# Interface mutations in a minibinder designed against a Bacillus MerR family regulator

The starting design was a 63-residue minibinder that laid two helices against a MerR family transcriptional regulator from Bacillus. All structures and outcomes here were predicted by computation, and no binding was measured.

Target sequence: MPYTLKEVMEQCQMTEDAVRYYEKIGLLPTVKRKANGHRVFSEDDKKRLLFIRCLKKTGMSLEEMKPFLSLQEQTDRLDDYSARAAKKLPRRN

Starting design: MTEKEKLLDLIIEEMRTAFEGIIAGLKEADKGASKASKKEIRRRISAFKDVIANLPEPVGPPN

Here is the predicted structure of the unmutated complex.
């Protein structure tokens, strides 16, 4: 289920400025935009924001966080990718 | 166990091992630290333990 910016701000307890900053520096590469320019956050994007919040509490720098965020992204893609591959059927016509 | 499940377990274990290594280093630094530094070191250890607690459990057998 997709989330608005306001919903992720509330659920992750983050400011708009924090979310925008994480997107700007490349920590949220999968966030999509609607035709009207508004951000759309996936469930995986929300998990990523919650993980960033936990990592930030450790005192970890942004550079230190990147390898762990990359590893988390791999776990998300493995689950989603396998499901898509299994459902890949020729359709049309 | 599928190859996907093995890979997931390896990735999660890699993260757990890295965070546990950081905690071990912080515990070692705590031994020589001033009183003020010990407070911050222990706060960081607690925060890293919270990160570990939020990692998914492995699918493979324990031990």
């Amino acid at each position: 289920m997709p989330y608005t910016l306001k919903e992720v701000m509330e659920q992750c307890q983050m400011t708009e400025d924090a979310v925008r900053y994480y997107e700007k520096i490349g920590l949220l590469p999968t966030v999509k935009r609607k035709a009207n320019g508004h951000r759309v956050f996936s469930e995986d994007d929300k998990k990523r924001l919650l993980f960033i919040r936990c990592l930030k509490k450790t005192g970890m720098s942004l550079e230190e966080m990147k390898p762990f965020l990359s590893l988390q992204e791999q776990t998300d893609r493995l689950d989603d990718y396998s499901a898509r591959a299994a459902k890949k059927l020729p359709r049309r016509n | 166990m599928t190859e996907k499940e093995k890979l997931l377990d390896l990735i999660i274990e890699e993260m757990r091992t890295a965070f546990e290594g950081i905690i071990a280093g912080l515990k070692e630094a705590d031994k020589g630290a001033s009183k003020a530094s010990k407070k911050e070191i222990r706060r960081r250890i607690s925060a890293f333990k919270d990160v570990i607690a939020n990692l998914p459990e492995p699918v493979g057998p324990p031990n």

Binder helix 1 ran along target F51, L55, F68, L71, T75, L78 and S82, making largely hydrophobic contacts. Helix 2 covered target C54, L55, T58 and M60 and hydrogen-bonded to the target backbone through R43 and R44. Each trial mutated the baseline, meaning the best design up to that point.

## Trial 1: E14A/F48I

Binder E14 rested on target L71, and F48 on target T58 and M60. Replacing them with alanine and isoleucine reduced predicted binding. The variant could not be placed reliably. Both side chains became smaller, which may have left the target surface poorly covered.

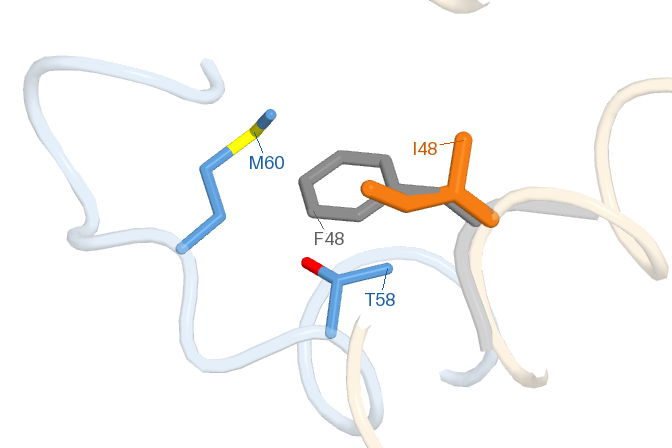
F48I near target T58 and M60, overlaid on the baseline pose, with the old side chain gray, the new one orange and target residues blue. Dashes in these pictures mark polar contacts in a single prediction; the discussion ignores those that don't recur across predictions.

## Trial 2: L8I/F19T

Binder L8 contacted target T75 and L78, while F19 lay among target F51, L55 and F68. The calculation disfavored L8I/F19T and gave no dependable pose. Small, polar threonine probably replaced the ring poorly, and both new residues were β-branched, a shape that helices tolerate less well.

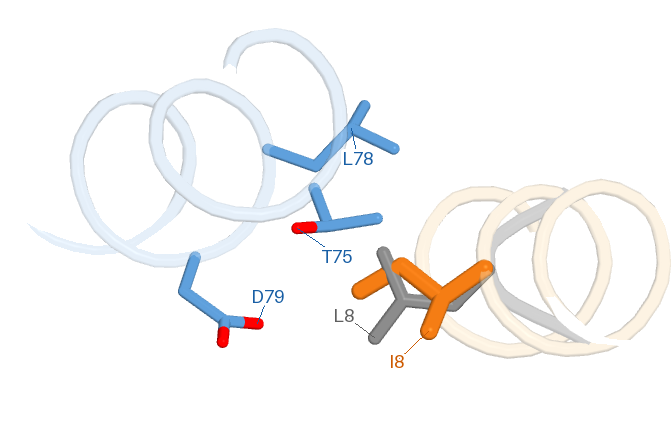
L8I near target T75, L78 and D79, overlaid on the baseline pose.

## Trial 3: L7M/A18F

Binder L7 touched target L78, and A18 faced target F68. Introducing methionine and phenylalanine brought a predicted loss, with the binding mode unresolved. A ring may have been too bulky for the space that alanine occupied.

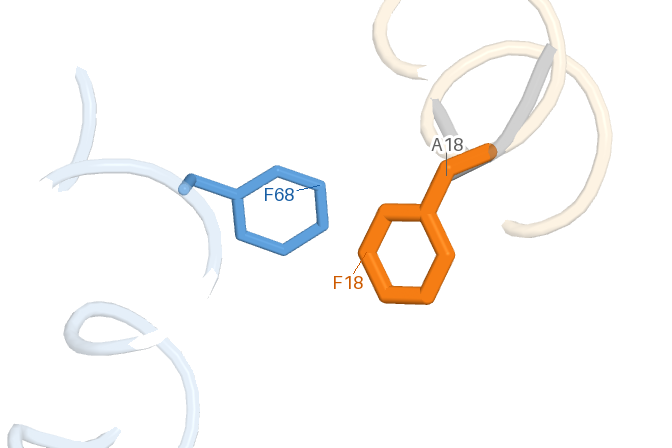
A18F beside target F68, overlaid on the baseline pose.

## Trial 4: F19I/N54I

Isoleucine replaced both binder F19, in its hydrophobic patch, and N54, which only grazed target C54. Predicted affinity decreased, and no reliable pose emerged. Isoleucine kept position 19 nonpolar but may have lacked the reach of the ring.

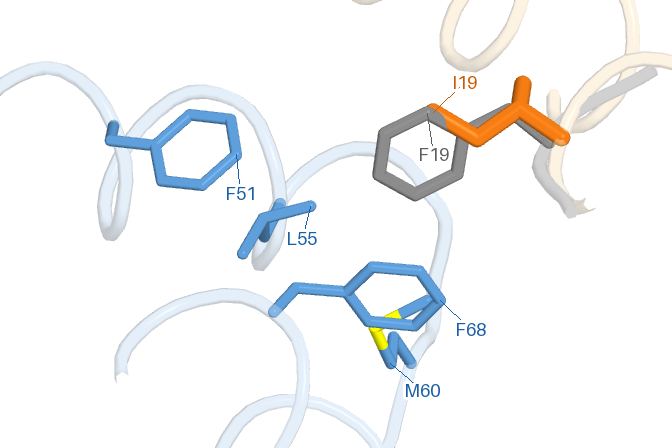
F19I among target F51, L55, M60 and F68, overlaid on the baseline pose.

## Trial 5: R43K/A47V

Binder R43 hydrogen-bonded to the backbone of target K57, and A47 sat against target T58. R43K/A47V produced a large predicted loss and an uncertain placement. Lysine retained the charge but may have missed the backbone bond, and valine may have crowded target T58.

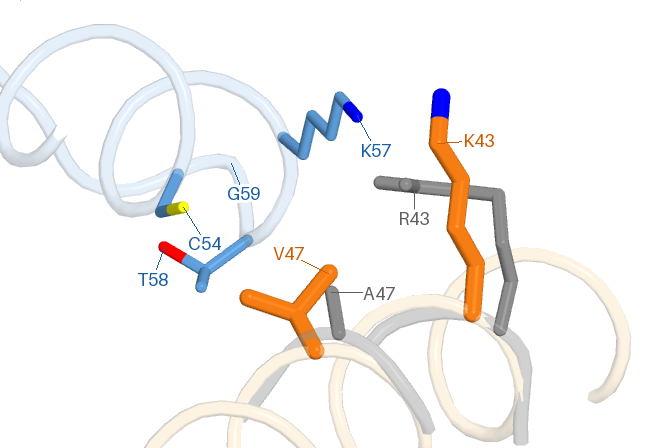
A47V and R43K near target C54, K57, T58 and G59, overlaid on the baseline pose.

## Trial 6: I11V/N54D

Binder I11 lay against target L71 and T75, and N54 was at the edge of target C54. With valine and aspartate in their places, predicted binding was essentially unchanged, so the baseline was kept. The pose shifted, but V11 held the same partners, while D54 only brushed target C54 and K88. Valine appeared large enough for this site.

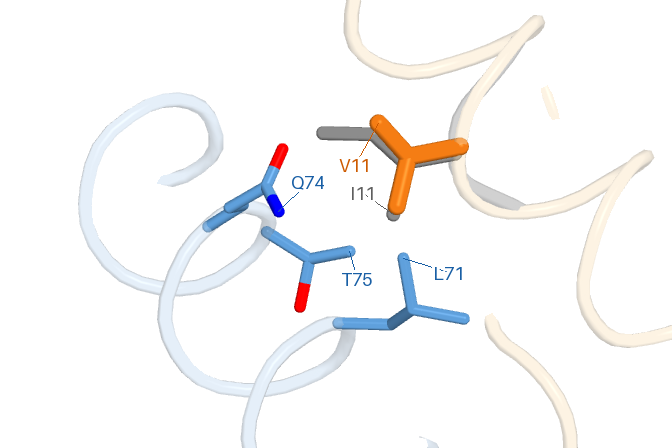
I11V near target L71, Q74 and T75, with the old binder overlaid on the new pose.

## Trial 7: R43A/R44Y

Binder R43 and R44 donated hydrogen bonds to the backbone of target K57 and T58, respectively. R43A/R44Y was strongly disfavored by the calculation, which found no convincing pose. Arginine suits exposed backbone carbonyls at a helix end, and alanine and tyrosine probably could not reproduce that bonding.

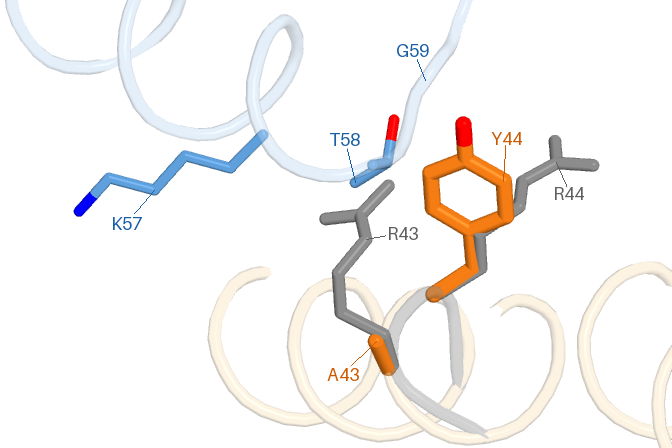
R44Y and R43A near target K57, T58 and G59, overlaid on the baseline pose.

## Trial 8: R43F/R44E

The same backbone-bonding arginines became phenylalanine and glutamate. Predicted binding was reduced, and the placement was again unreliable. Neither new side chain would normally donate a hydrogen bond to a carbonyl, which may account for the loss.

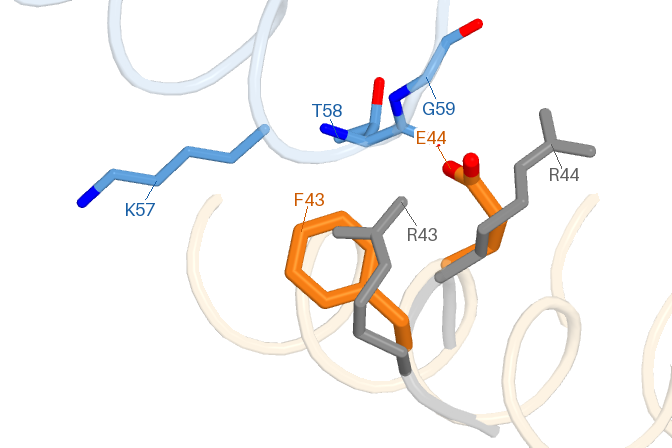
R43F and R44E near target K57, T58 and G59, overlaid on the baseline pose.

## Trial 9: K4L/V51R

Binder K4 touched target S82, and V51 was seated on target C54 and L55. With leucine and arginine at these positions, predicted affinity fell sharply. No trustworthy pose was obtained. Forcing a long, charged side chain into the nonpolar site of V51 was a plausible cause, although K4L may have contributed.

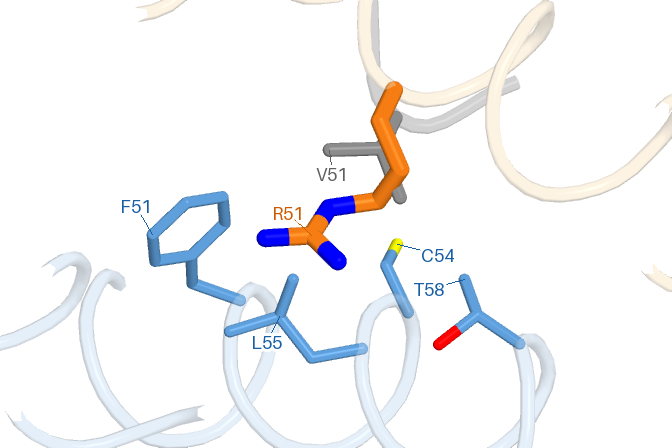
V51R near target F51, C54, L55 and T58, overlaid on the baseline pose.

## Trial 10: L8N/E14F

Binder L8, which contacted target T75 and L78, became asparagine, and E14, on target L71, became phenylalanine. The result was a large predicted gain, and this variant became the baseline.

In a shifted pose, N8 hydrogen-bonded to target T75 and touched R77, while F14 lay on target L71. Binder D9 formed a salt bridge with target R77, and binder I11 and I12 reached target Q74 and L78, respectively. Binder L7, F19 and V51 lost contact with target L78, F51 and C54, in that order. An amide plausibly suited the threonine, and a ring the leucine, but their effects were not separated.

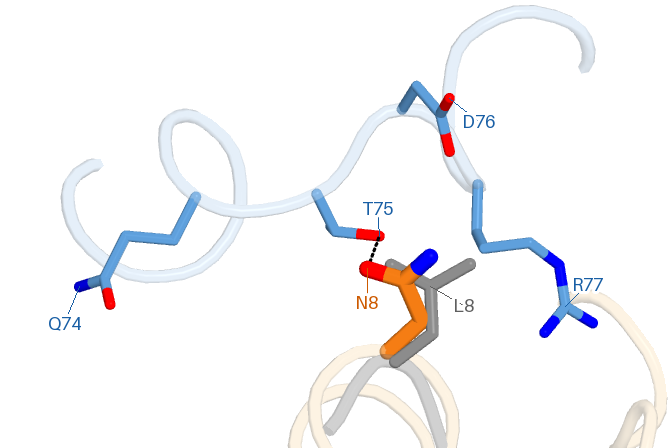
L8N near target Q74, T75, D76 and R77, with the old binder overlaid on the new pose.

## Trial 11: I11V/P58F

Binder I11 now contacted target L71, Q74 and T75, whereas P58, on helix 2, scarcely reached target R77. I11V/P58F greatly improved predicted binding and was carried forward as the baseline.

The pose moved again. F58 settled against target L50, F51 and C54, and its backbone hydrogen-bonded to target Q72. V11 retained target L71 and T75. Binder K4 gained contact with target T75 and hydrogen bonds to the backbone of target Q74 and D76. The N8 hydrogen bond, its contact with target R77 and the D9 salt bridge disappeared. The added hydrophobic packing of F58 was the likelier source of the gain, though P58F was not tested alone.

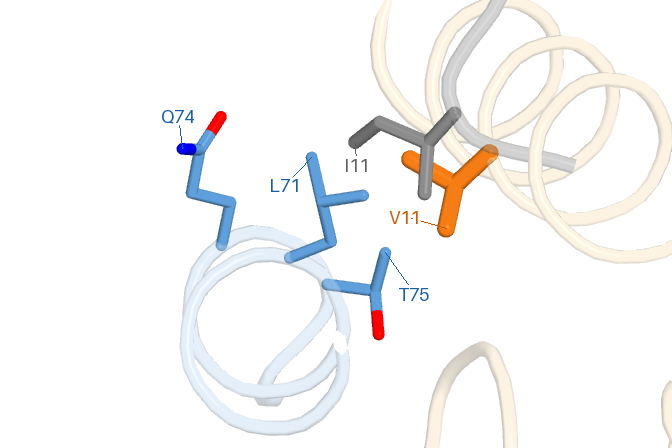
I11V beside target L71, Q74 and T75.

## Trial 12: N8Q/F58V

Binder N8 rested on target T75, and F58 on target L50, F51 and C54. Changing them to glutamine and valine led to a large predicted loss. Q8 still touched target T75, but V58 made no stable contact, and binder K4 lost its hold on target Q74, T75 and D76. Valine was probably too short to reach the patch that the ring had covered.

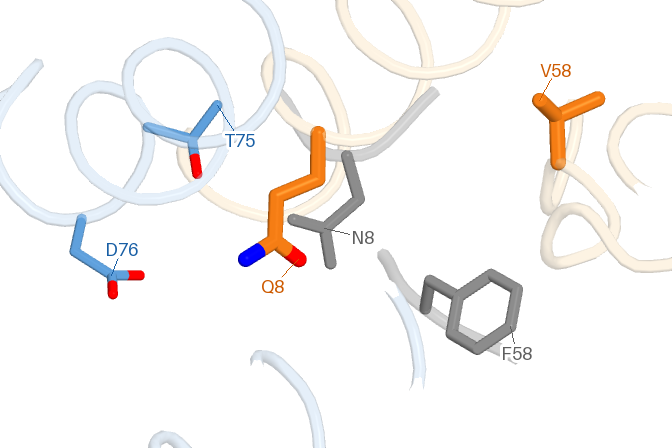
F58V and N8Q with target T75 and D76, the old binder overlaid on the new pose.

## Trial 13: F19L/R43K

In this baseline, binder F19 contacted target L55 and F68, and R43 still bonded to the backbone of target K57. The calculation disfavored F19L/R43K. L19 kept only target F68, and K43 had no persistent partner. Binder K4 left its backbone bonds for contacts with target L78 and D79. Both conservative mutations shortened a side chain, and either lost contact could have mattered.

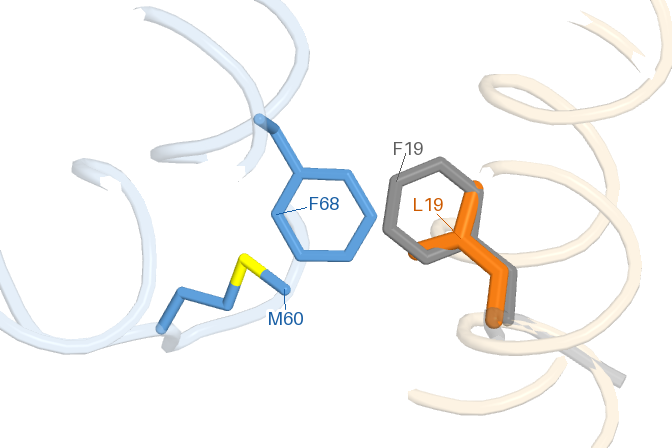
F19L near target M60 and F68, with the old binder overlaid on the new pose.

## Trial 14: F19L/F58W

Leucine at binder F19, which bridged target L55 and F68, was combined with tryptophan at F58, which covered target L50, F51 and C54. Predicted affinity decreased steeply. W58 kept all the partners of phenylalanine, while L19 again lost target L55. Binder K4 exchanged its earlier contacts for a hydrogen bond to the backbone of target T75. The larger ring may have fitted less well, but the contacts did not explain the size of the loss.

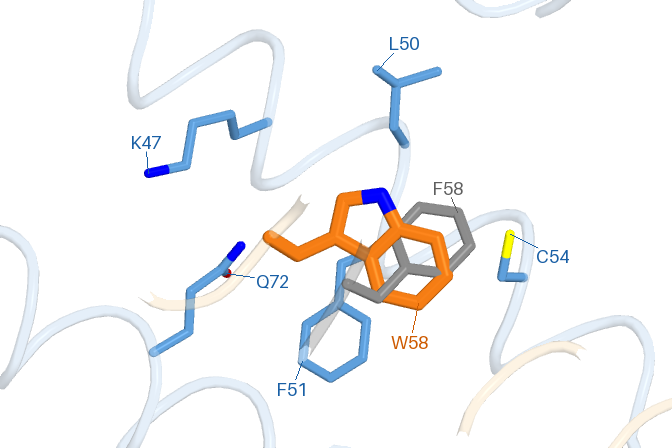
F58W among target K47, L50, F51, C54 and Q72.

## Trial 15: F19L/G60A

Binder F19, on target L55 and F68, was mutated together with G60, a loop residue whose backbone hydrogen-bonded to target K47 and T75. Predicted binding was reduced. L19 touched only target F68, and A60 bonded only to target K47. Binder K4 moved from its backbone bonds to target D79, and L7 regained target L78. Alanine may have restricted a loop conformation available to glycine, adding to any cost of F19L.

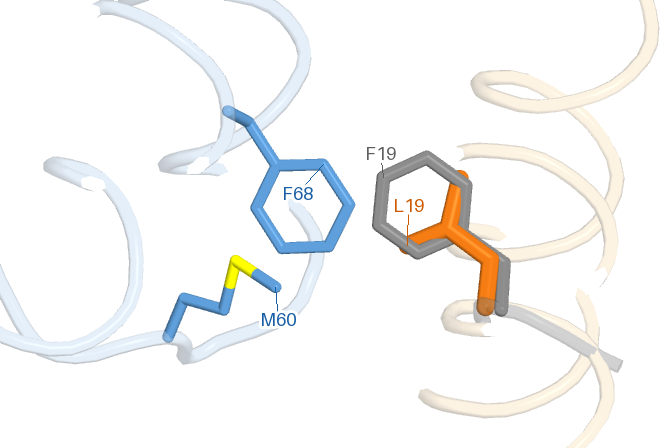
F19L near target M60 and F68, with the old binder overlaid on the new pose.

## Trial 16: M15L/F19L

Binder M15 reached target F51, F68, L71 and Q72, one helical turn from F19 on target L55 and F68. Leucine at both positions was strongly disfavored by the calculation. L15 lost target F51 and Q72, and L19 lost target L55. Binder K4 again gave up its contacts, while L7 touched target L78. Shortening neighboring side chains probably left the hydrophobic center underfilled.

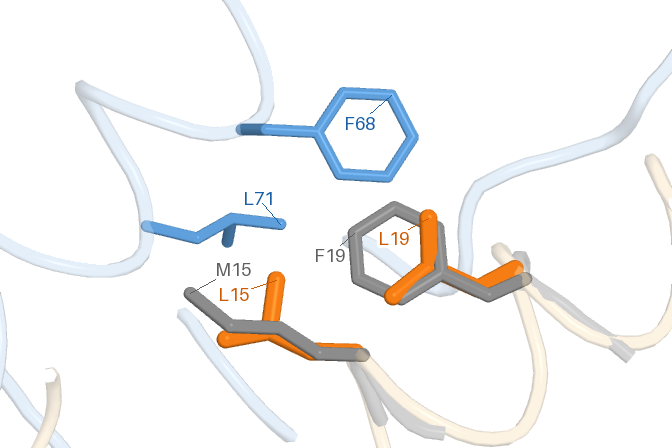
M15L and F19L near target F68 and L71, with the old binder overlaid on the new pose.

## The best design

The best design came from trial 11 and carried L8N/I11V/E14F/P58F. Its predicted binding was greatly improved over the start, and its interface was modelled with confidence.

Final design: MTEKEKLNDLVIEFMRTAFEGIIAGLKEADKGASKASKKEIRRRISAFKDVIANLPEFVGPPN

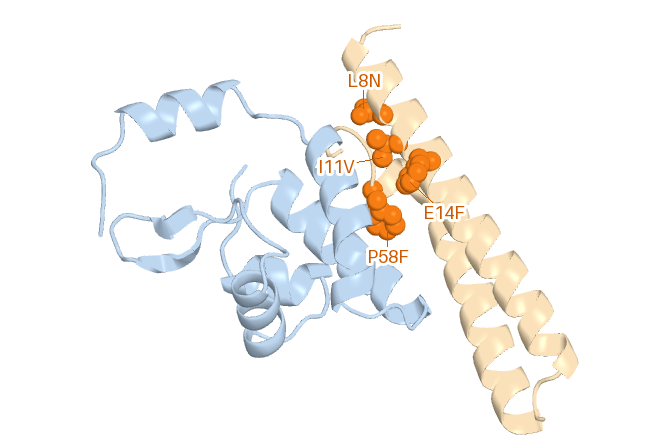
The final complex, with the target pale blue, the binder pale orange and side chains that differ from the start as orange spheres.

## What the predictions favored at this target

Because mutations came in pairs, preferences at single positions remained inferences. The predictions favored broad nonpolar coverage of target L50, F51, C54, L55, F68 and L71. In the binder, this meant phenylalanine at 14, 19 and 58, a long, flexible methionine at 15, and valine at 11 and 51. Binder F48 covered target T58 and M60, and alanine suited the close approaches at 18 and 47.

Around this center, the favored design bonded to the target backbone through binder K4, R43 and R44, placed N8 on target T75, and used the backbone of G60 to engage target K47 and T75.

The predictions argued against variants that shrank binder positions 15, 19 or 48, enlarged 18 or 47, put a charge at 51, or replaced R43, R44 or G60. At binder position 58, they favored phenylalanine, with both the smaller valine and the larger tryptophan appearing only in strongly disfavored designs.